The target is Holo, a protein from an unclassified Streptomyces: MSRPVTQVKEWILRRHPDRSDIPADLDLIENRLIDSLAFAEFLFLLEELSGRSIDRDNLQVDDFRTLTSIEEKFLGVVAR

Our starting binder is an antibody Fv, with a heavy and a light chain: VH: EVQLQESGPSLVKPSQTLSLTCSVTGDSITSDYWSWIRKFPGNKLEYMGYIDRSGSTSYHPSLKSRISITRDTSKNQYYLQLNSVTTEDTATYYCASLGSGVWGAGTTVTVSS VL: DIVLTQSPATLSVTPGDSVSLSCRASQSVYFFLHWYQQKSHESPRLLIKYVNTLQSGIPSRFSGSGSGTDFTLSINSVETEDFGMYFCQQDSIFPKTFGGGTKLEIK

In silico complex, binder last:
Amino acid sequence: MSRPVTQVKEWILRRHPDRSDIPADLDLIENRLIDSLAFAEFLFLLEELSGRSIDRDNLQVDDFRTLTSIEEKFLGVVAR
Amino acid sequence: EVQLQESGPSLVKPSQTLSLTCSVTGDSITSDYWSWIRKFPGNKLEYMGYIDRSGSTSYHPSLKSRISITRDTSKNQYYLQLNSVTTEDTATYYCASLGSGVWGAGTTVTVSS
Amino acid sequence: DIVLTQSPATLSVTPGDSVSLSCRASQSVYFFLHWYQQKSHESPRLLIKYVNTLQSGIPSRFSGSGSGTDFTLSINSVETEDFGMYFCQQDSIFPKTFGGGTKLEIK
């Protein structure tokens, strides 16, 4: 079983077959690796992997810019 | 560094086809999503559609029966065709890069008999 | 279609005033909300992407805030070059749509 953030990376890569990898600090939003068409499905993925509901009324773009930010905000077991 | 420039006629008669060209420099036409947007008298903006990196298009539903967006990768240009125009199509037409948010200067098209 | 309602339609201010322009969406657009400026006889200029990401070359007196359905563009200490039209734009749900604009004019 891969780490949740690795499963997020793989989900994104399946939707972008021309790309072979995503560095942890690459801006996913500016590079259109997460776009509006897939965003609701992406949120469901994050809820499934974390086991928690996401507050959809107060989303901040900076939490979604990188795999690192997504892991820290949504997939971490304990905040550091 | 990306630059866009619209060209085409300034006057088109009703029922004719409006054809515009966007010339792109500073980026490859296959590297981004490329849009057509128009501004009506009275400052209302309408997003008409775009062509993606693969050449697939998405169009505003109200225009879908009469709009076509195409490209020529060898000329680094993309195009708007709007069929069966009426006076309500009178507007300033812009081409724009979705990625960089850069717009062309716009070209005003009047539809009049 | 998602309707973006901008208010006020016109805002008359003196240079040096601080102002806020409102954009309200008919349903959630998450953070897929952007702001443009258009001065007379110019093309629109992207100011802010994704609610609050200030674009290169845009003065720091511009800022954005909000989420979901309620968004604000703020200009701290308006300068004479800031007068013109301001549009919000969403690309969360197709078709992409613009607000009706706010005209910022000198009092």

Residues are numbered sequentially along each chain, not by an antibody convention. The target site is a hydrophobic patch of Ile29, Phe39, Leu59, Val61 and Phe64, bordered by polar residues including Glu30, Arg32, Asp35, Ser36 and Arg65. Light-chain Tyr30, Phe31, Phe32 and Tyr50 lie against it, while the heavy chain reaches target Arg32. Every structure and binding change here is computed, not measured. We compare each variant with the baseline, the best design so far.

Light-chain Phe31, in CDR-L1, nestles among target Ile29, Phe39, Leu59, Gln60, Val61 and Phe64. Does leucine in place of Phe31 loosen the antibody's hold? Yes, the predicted hold is far weaker, and no reliable bound arrangement emerges. Leucine is also hydrophobic, so the patch probably needs the size or flat face of the ring.

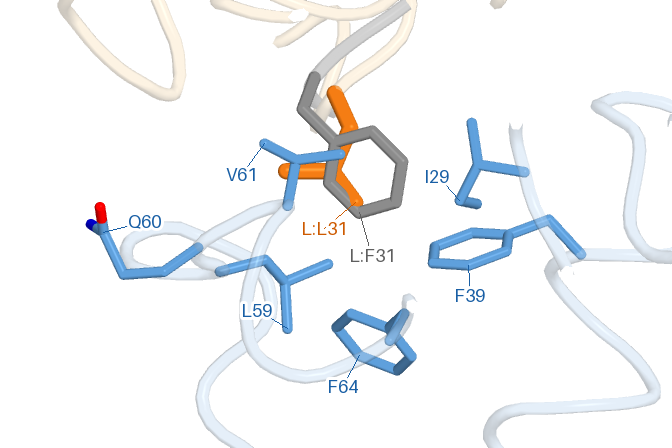
Leucine (orange) in place of light-chain Phe31 (gray), with target residues including Phe39, Leu59 and Phe64 in blue. The close-ups each come from a single predicted structure, whose polar contacts are dashed; some don't hold up in repeat predictions, and the text doesn't count them.

Heavy-chain Tyr33 rests on target Arg32, light-chain Phe32 touches target Asp35, Ser36 and Phe39, and light-chain Lys49, in the framework, forms a salt bridge with target Glu30. Is binding worse or better with phenylalanine in place of Tyr33, methionine in place of Phe32 and arginine in place of Lys49? Far worse, by prediction. Phe33 has no lasting contact, Met32 loses target Asp35, and Arg49 sits near the similarly positive target Arg32. Light-chain Asn52 gains a hydrogen bond to target Arg65, but light-chain Tyr50 and Ser67 let go of target Val61 and Asp57. Trading attraction for repulsion plausibly hurts, though the mutations cannot be judged separately.

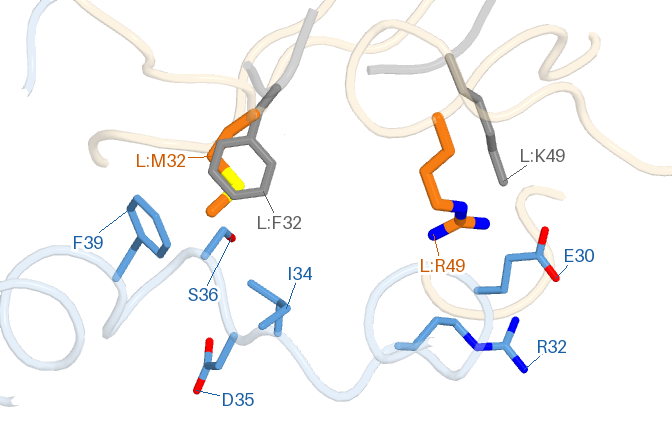
Methionine in place of light-chain Phe32 and arginine in place of light-chain Lys49, with target Glu30, Arg32 and Phe39.

Light-chain Thr53, in CDR-L2, hydrogen-bonds to target Arg65, while light-chain Phe31 and Phe32 share target Phe39. Does the fit improve with tyrosine in place of both Phe31 and Phe32, and aspartate in place of Thr53? No, computed binding worsens greatly. The model cannot place this antibody with confidence, so its contacts are unknown. One possible cost is burying a hydroxyl in the hydrophobic patch.

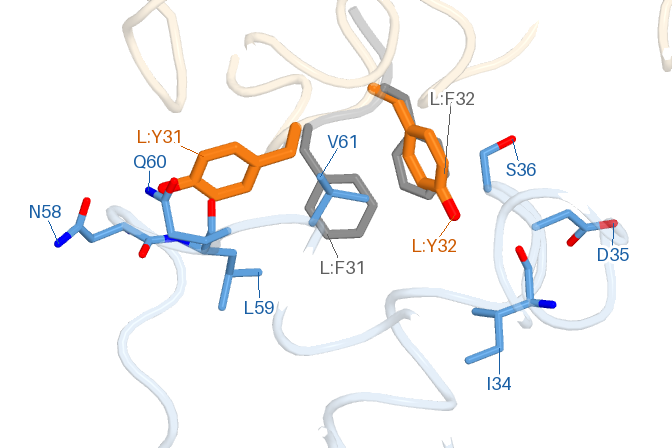
Tyrosine in place of light-chain Phe31 and Phe32, laid onto the baseline's pose, with target Asp35, Ser36, Leu59 and Val61.

Light-chain Asn52 only grazes target Gln60 and Val61, which light-chain Phe31 also contacts. Do methionine in place of Phe31 and tyrosine in place of Asn52 reduce the hold? Yes, the modelled hold falls sharply, leaving the docking uncertain. Flexible methionine may be a poor substitute for a rigid ring, although the bulky tyrosine could also interfere.

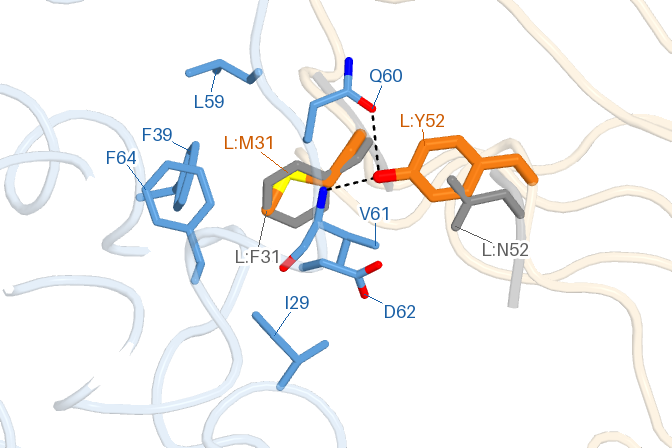
Methionine in place of light-chain Phe31 and tyrosine in place of light-chain Asn52, with target Phe39, Gln60 and Val61.

Return to the light-chain rings on target Phe39 and the threonine bonded to target Arg65. Is binding worse or better with tyrosine in place of Phe31, methionine in place of Phe32 and isoleucine in place of Thr53? It is predicted to be much worse, with no trustworthy complex to inspect. Isoleucine cannot supply threonine's side-chain hydrogen bond, and every variant replacing Phe31 has fared badly, so either loss may contribute.

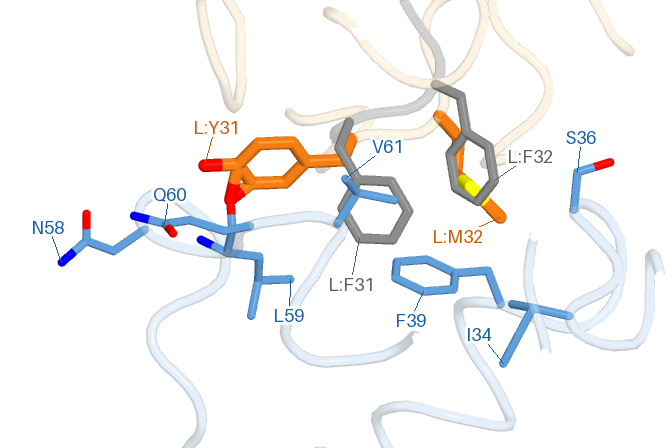
Tyrosine in place of light-chain Phe31 and methionine in place of light-chain Phe32, with target Ser36, Phe39 and Leu59.

Light-chain Asp91, in CDR-L3, hydrogen-bonds through its backbone to target Ser36. Does serine in place of Asp91 improve complementarity? No, expected binding is far poorer, and the antibody's position becomes doubtful. Serine has the same backbone atoms, so the contact does not explain this result.

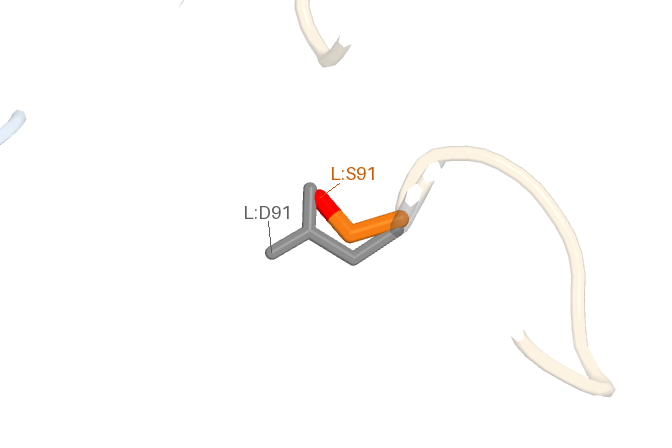
Serine in place of light-chain Asp91, with no target residue near enough to draw.

Our baseline is still the starting design, with heavy-chain Tyr33 of CDR-H1 against target Arg32. Does aspartate in place of Tyr33 weaken the hold? No, the predicted hold becomes firmer, and this variant is our new baseline. Asp33 forms a salt bridge with that arginine, while light-chain Phe32 slips off target Asp35. Pairing opposite charges at this polar edge is apparently worth more than the ring's packing.

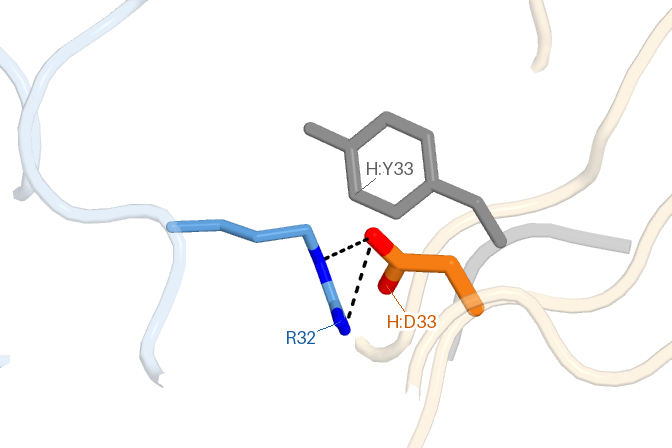
Aspartate in place of heavy-chain Tyr33, with target Arg32.

Heavy-chain Leu98, in CDR-H3, just brushes target Arg32, and light-chain Phe32 now lies on target Ser36 and Phe39. Is binding worse or better with tryptophan in place of Leu98 and methionine in place of Phe32? Worse, the model says. Trp98 presses against the arginine and Met32 keeps both partners, so the contacts offer no clear cause. Added contact need not mean a better design.

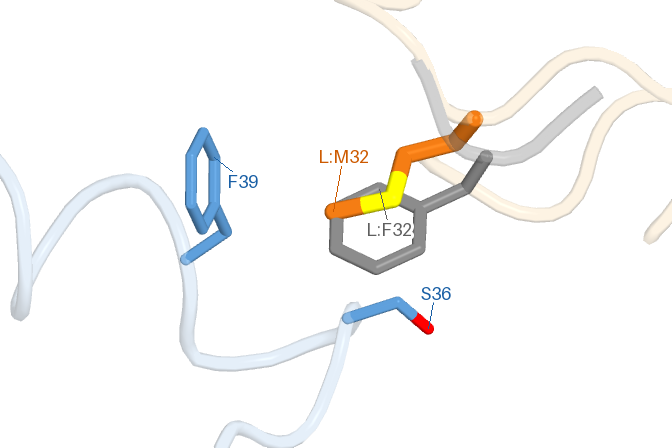
Methionine in place of light-chain Phe32, with target Ser36 and Phe39.

Light-chain Ile93, in CDR-L3, scarcely reaches target Leu37. Does valine in place of Ile93 improve the fit? No, predicted binding is about the same, and the baseline stays. Valine makes the same glancing contact, so one carbon fewer probably matters little here.

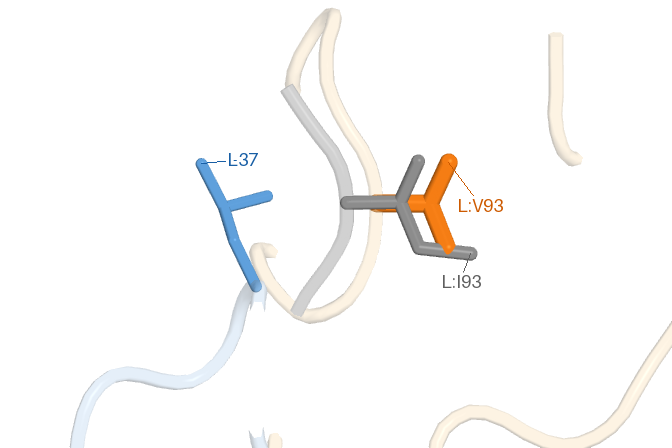
Valine in place of light-chain Ile93, with target Leu37.

In the light chain, Phe32 meets target Ser36 and Phe39, Leu33 has no consistent target contact, and Ser92 skims target Ser36 and Leu37. Is the hold reduced by tryptophan in place of Phe32, phenylalanine in place of Leu33 and asparagine in place of Ser92? No, the computed hold strengthens, and all three mutations enter the baseline. Trp32 spans target Asp35, Ser36 and Phe39, Phe33 still lacks a steady partner, and Asn92 grazes only target Ser36. Light-chain Tyr30 also trades target Leu43 for Arg56. The larger ring may cover this surface better, though this variant does not isolate it.

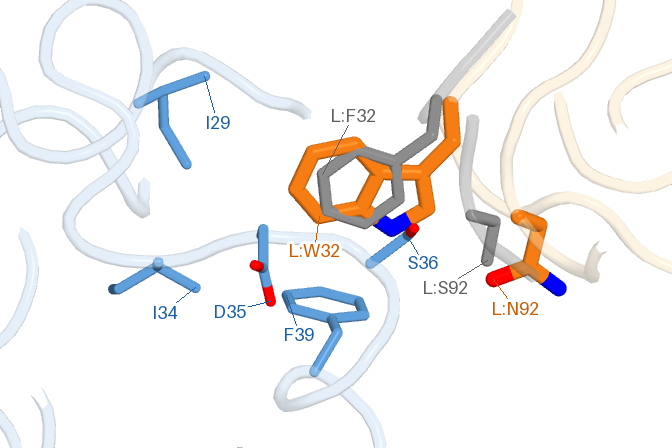
Tryptophan in place of light-chain Phe32 and asparagine in place of light-chain Ser92, with target Asp35, Ser36 and Phe39.

Light-chain Tyr30 now leans on target Phe39, Arg56 and Leu59. Is binding worse or better with tryptophan in place of Tyr30? Neither: the prediction hardly moves, and tyrosine stays. Trp30 picks up target Ala40 and Leu43 but gives up Arg56, an exchange that may roughly balance.

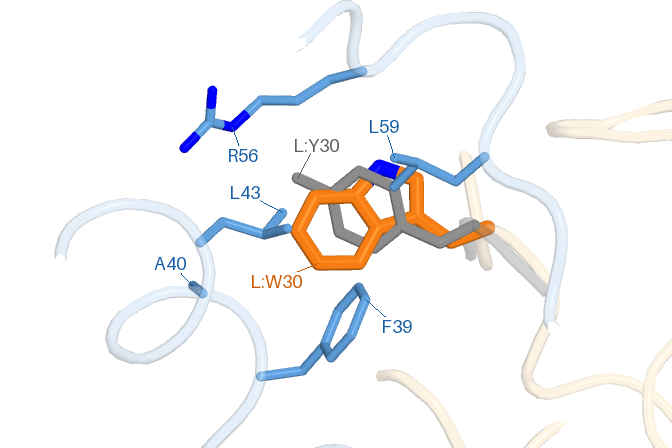
Tryptophan in place of light-chain Tyr30, with target Phe39, Ala40, Leu43, Arg56 and Leu59.

Light-chain Tyr30 and Trp32 both touch target Phe39, one extending to target Arg56 and the other to target Asp35. Does phenylalanine in place of each improve complementarity? No, modelled binding worsens. Phe30 exchanges target Arg56 for Leu43, Phe32 keeps tryptophan's partners, and light-chain Phe31 regains a contact with target Ile29. Smaller rings may cover the surface less fully, but either mutation could be responsible.

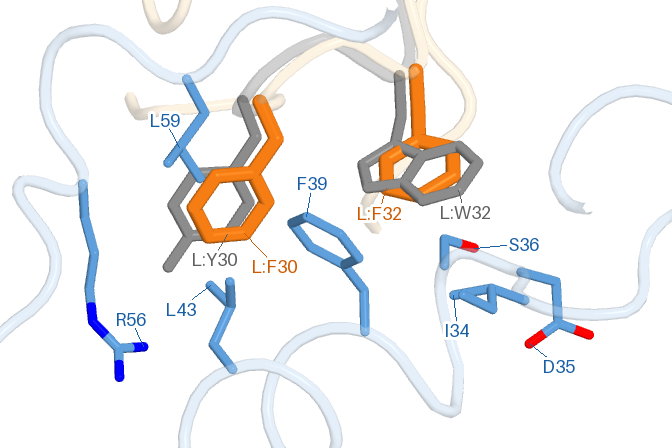
Phenylalanine in place of light-chain Tyr30 and Trp32, with target Asp35, Phe39, Leu43 and Arg56.

Light-chain Val51, in CDR-L2, has no stable target contact, and light-chain Asp91 retains its backbone bond to target Ser36. Does alanine in place of both Val51 and Asp91 loosen the hold? No, it is predicted to tighten, and both mutations join the baseline. Ala91 keeps the backbone bond. Light-chain Asn52 now hydrogen-bonds to target Gln60, while light-chain Ser67, in the framework, meets target Asn58 and bonds to the backbone of target Leu59. Smaller side chains may let the domain settle differently. Yet serine at position 91 fares badly, so smallness alone is no explanation, and neither alanine is tested by itself.

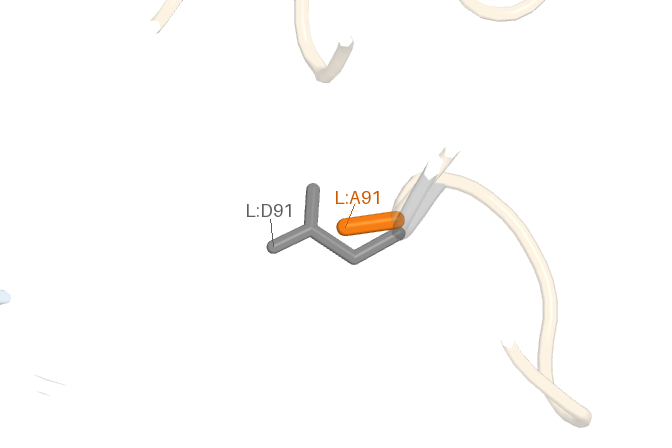
Alanine in place of light-chain Asp91, with no target residue near enough to draw.

Heavy-chain Arg53, in CDR-H2, lies near the like charge of target Arg32, and light-chain Tyr30 still contacts target Phe39, Arg56 and Leu59. Is binding worse or better with lysine in place of Arg53 and phenylalanine in place of Tyr30? Neither: computed binding is essentially unchanged, so we keep the baseline. Lysine preserves the unfavorable charge, and Phe30 loses target Arg56. The tyrosine hydroxyl seems dispensable, which points toward the loss of light-chain Trp32 as the cost in the earlier double-phenylalanine variant.

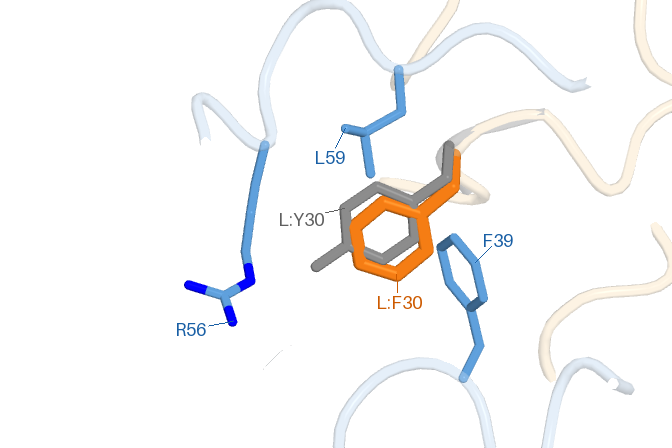
Phenylalanine in place of light-chain Tyr30, with target Phe39, Arg56 and Leu59.

In this baseline, heavy-chain Asp33 only brushes target Arg32, whose salt bridge is with neighboring heavy-chain Asp32. Light-chain Trp32 covers target Asp35, Ser36 and Phe39. Do tyrosine in place of Asp33 and phenylalanine in place of Trp32 improve the fit? No, predicted binding is far worse. Tyr33 rests on the arginine again, Phe32 keeps the same partners, and light-chain Tyr30 loses target Arg56. Less negative charge and a smaller ring may both contribute.

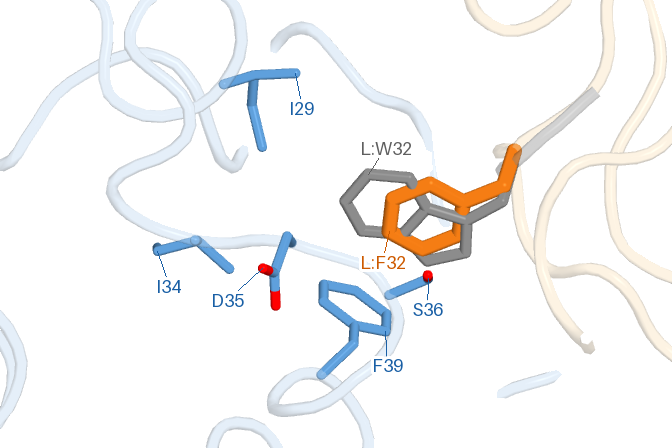
Phenylalanine in place of light-chain Trp32, with target Asp35, Ser36 and Phe39.

The best design overall carries heavy-chain Asp33 and light-chain Trp32, Phe33, Ala51, Ala91 and Asn92. Its interface is confidently modelled, and it is predicted to bind far better than the start: VH: EVQLQESGPSLVKPSQTLSLTCSVTGDSITSDDWSWIRKFPGNKLEYMGYIDRSGSTSYHPSLKSRISITRDTSKNQYYLQLNSVTTEDTATYYCASLGSGVWGAGTTVTVSS VL: DIVLTQSPATLSVTPGDSVSLSCRASQSVYFWFHWYQQKSHESPRLLIKYANTLQSGIPSRFSGSGSGTDFTLSINSVETEDFGMYFCQQANIFPKTFGGGTKLEIK

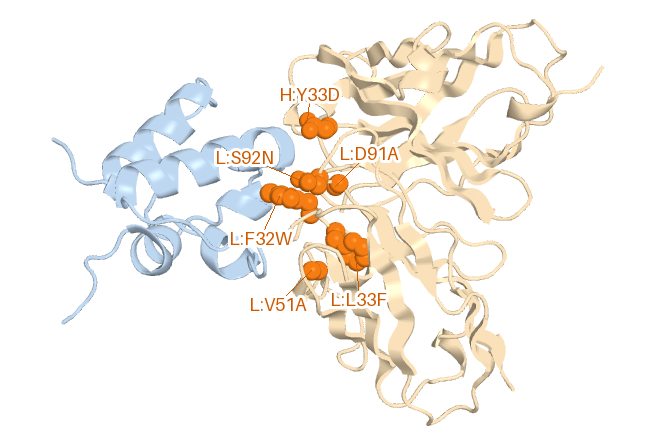
The final complex, with the target pale blue, the binder pale orange and side chains that differ from the start as orange spheres.

So what does this target want from a binder? The predictions favor a row of light-chain aromatics around target Phe39: phenylalanine at 31 in the hydrophobic patch, probably tryptophan at 32, and a more interchangeable ring at 30. They favor negative charge at heavy-chain 32 and 33, facing target Arg32. Around this core, the favored design has hydrogen bonds from light-chain Asn52, Thr53, Ser67 and the backbone of 91 to target Gln60, Arg65, Leu59 and Ser36, respectively, with light-chain alanines at 51 and 91 supported only as a pair. The predictions argue against replacing light-chain Phe31 and against serine at light-chain 91. Less directly, they also discourage methionine at light-chain 32 and bringing more positive charge close to target Arg32.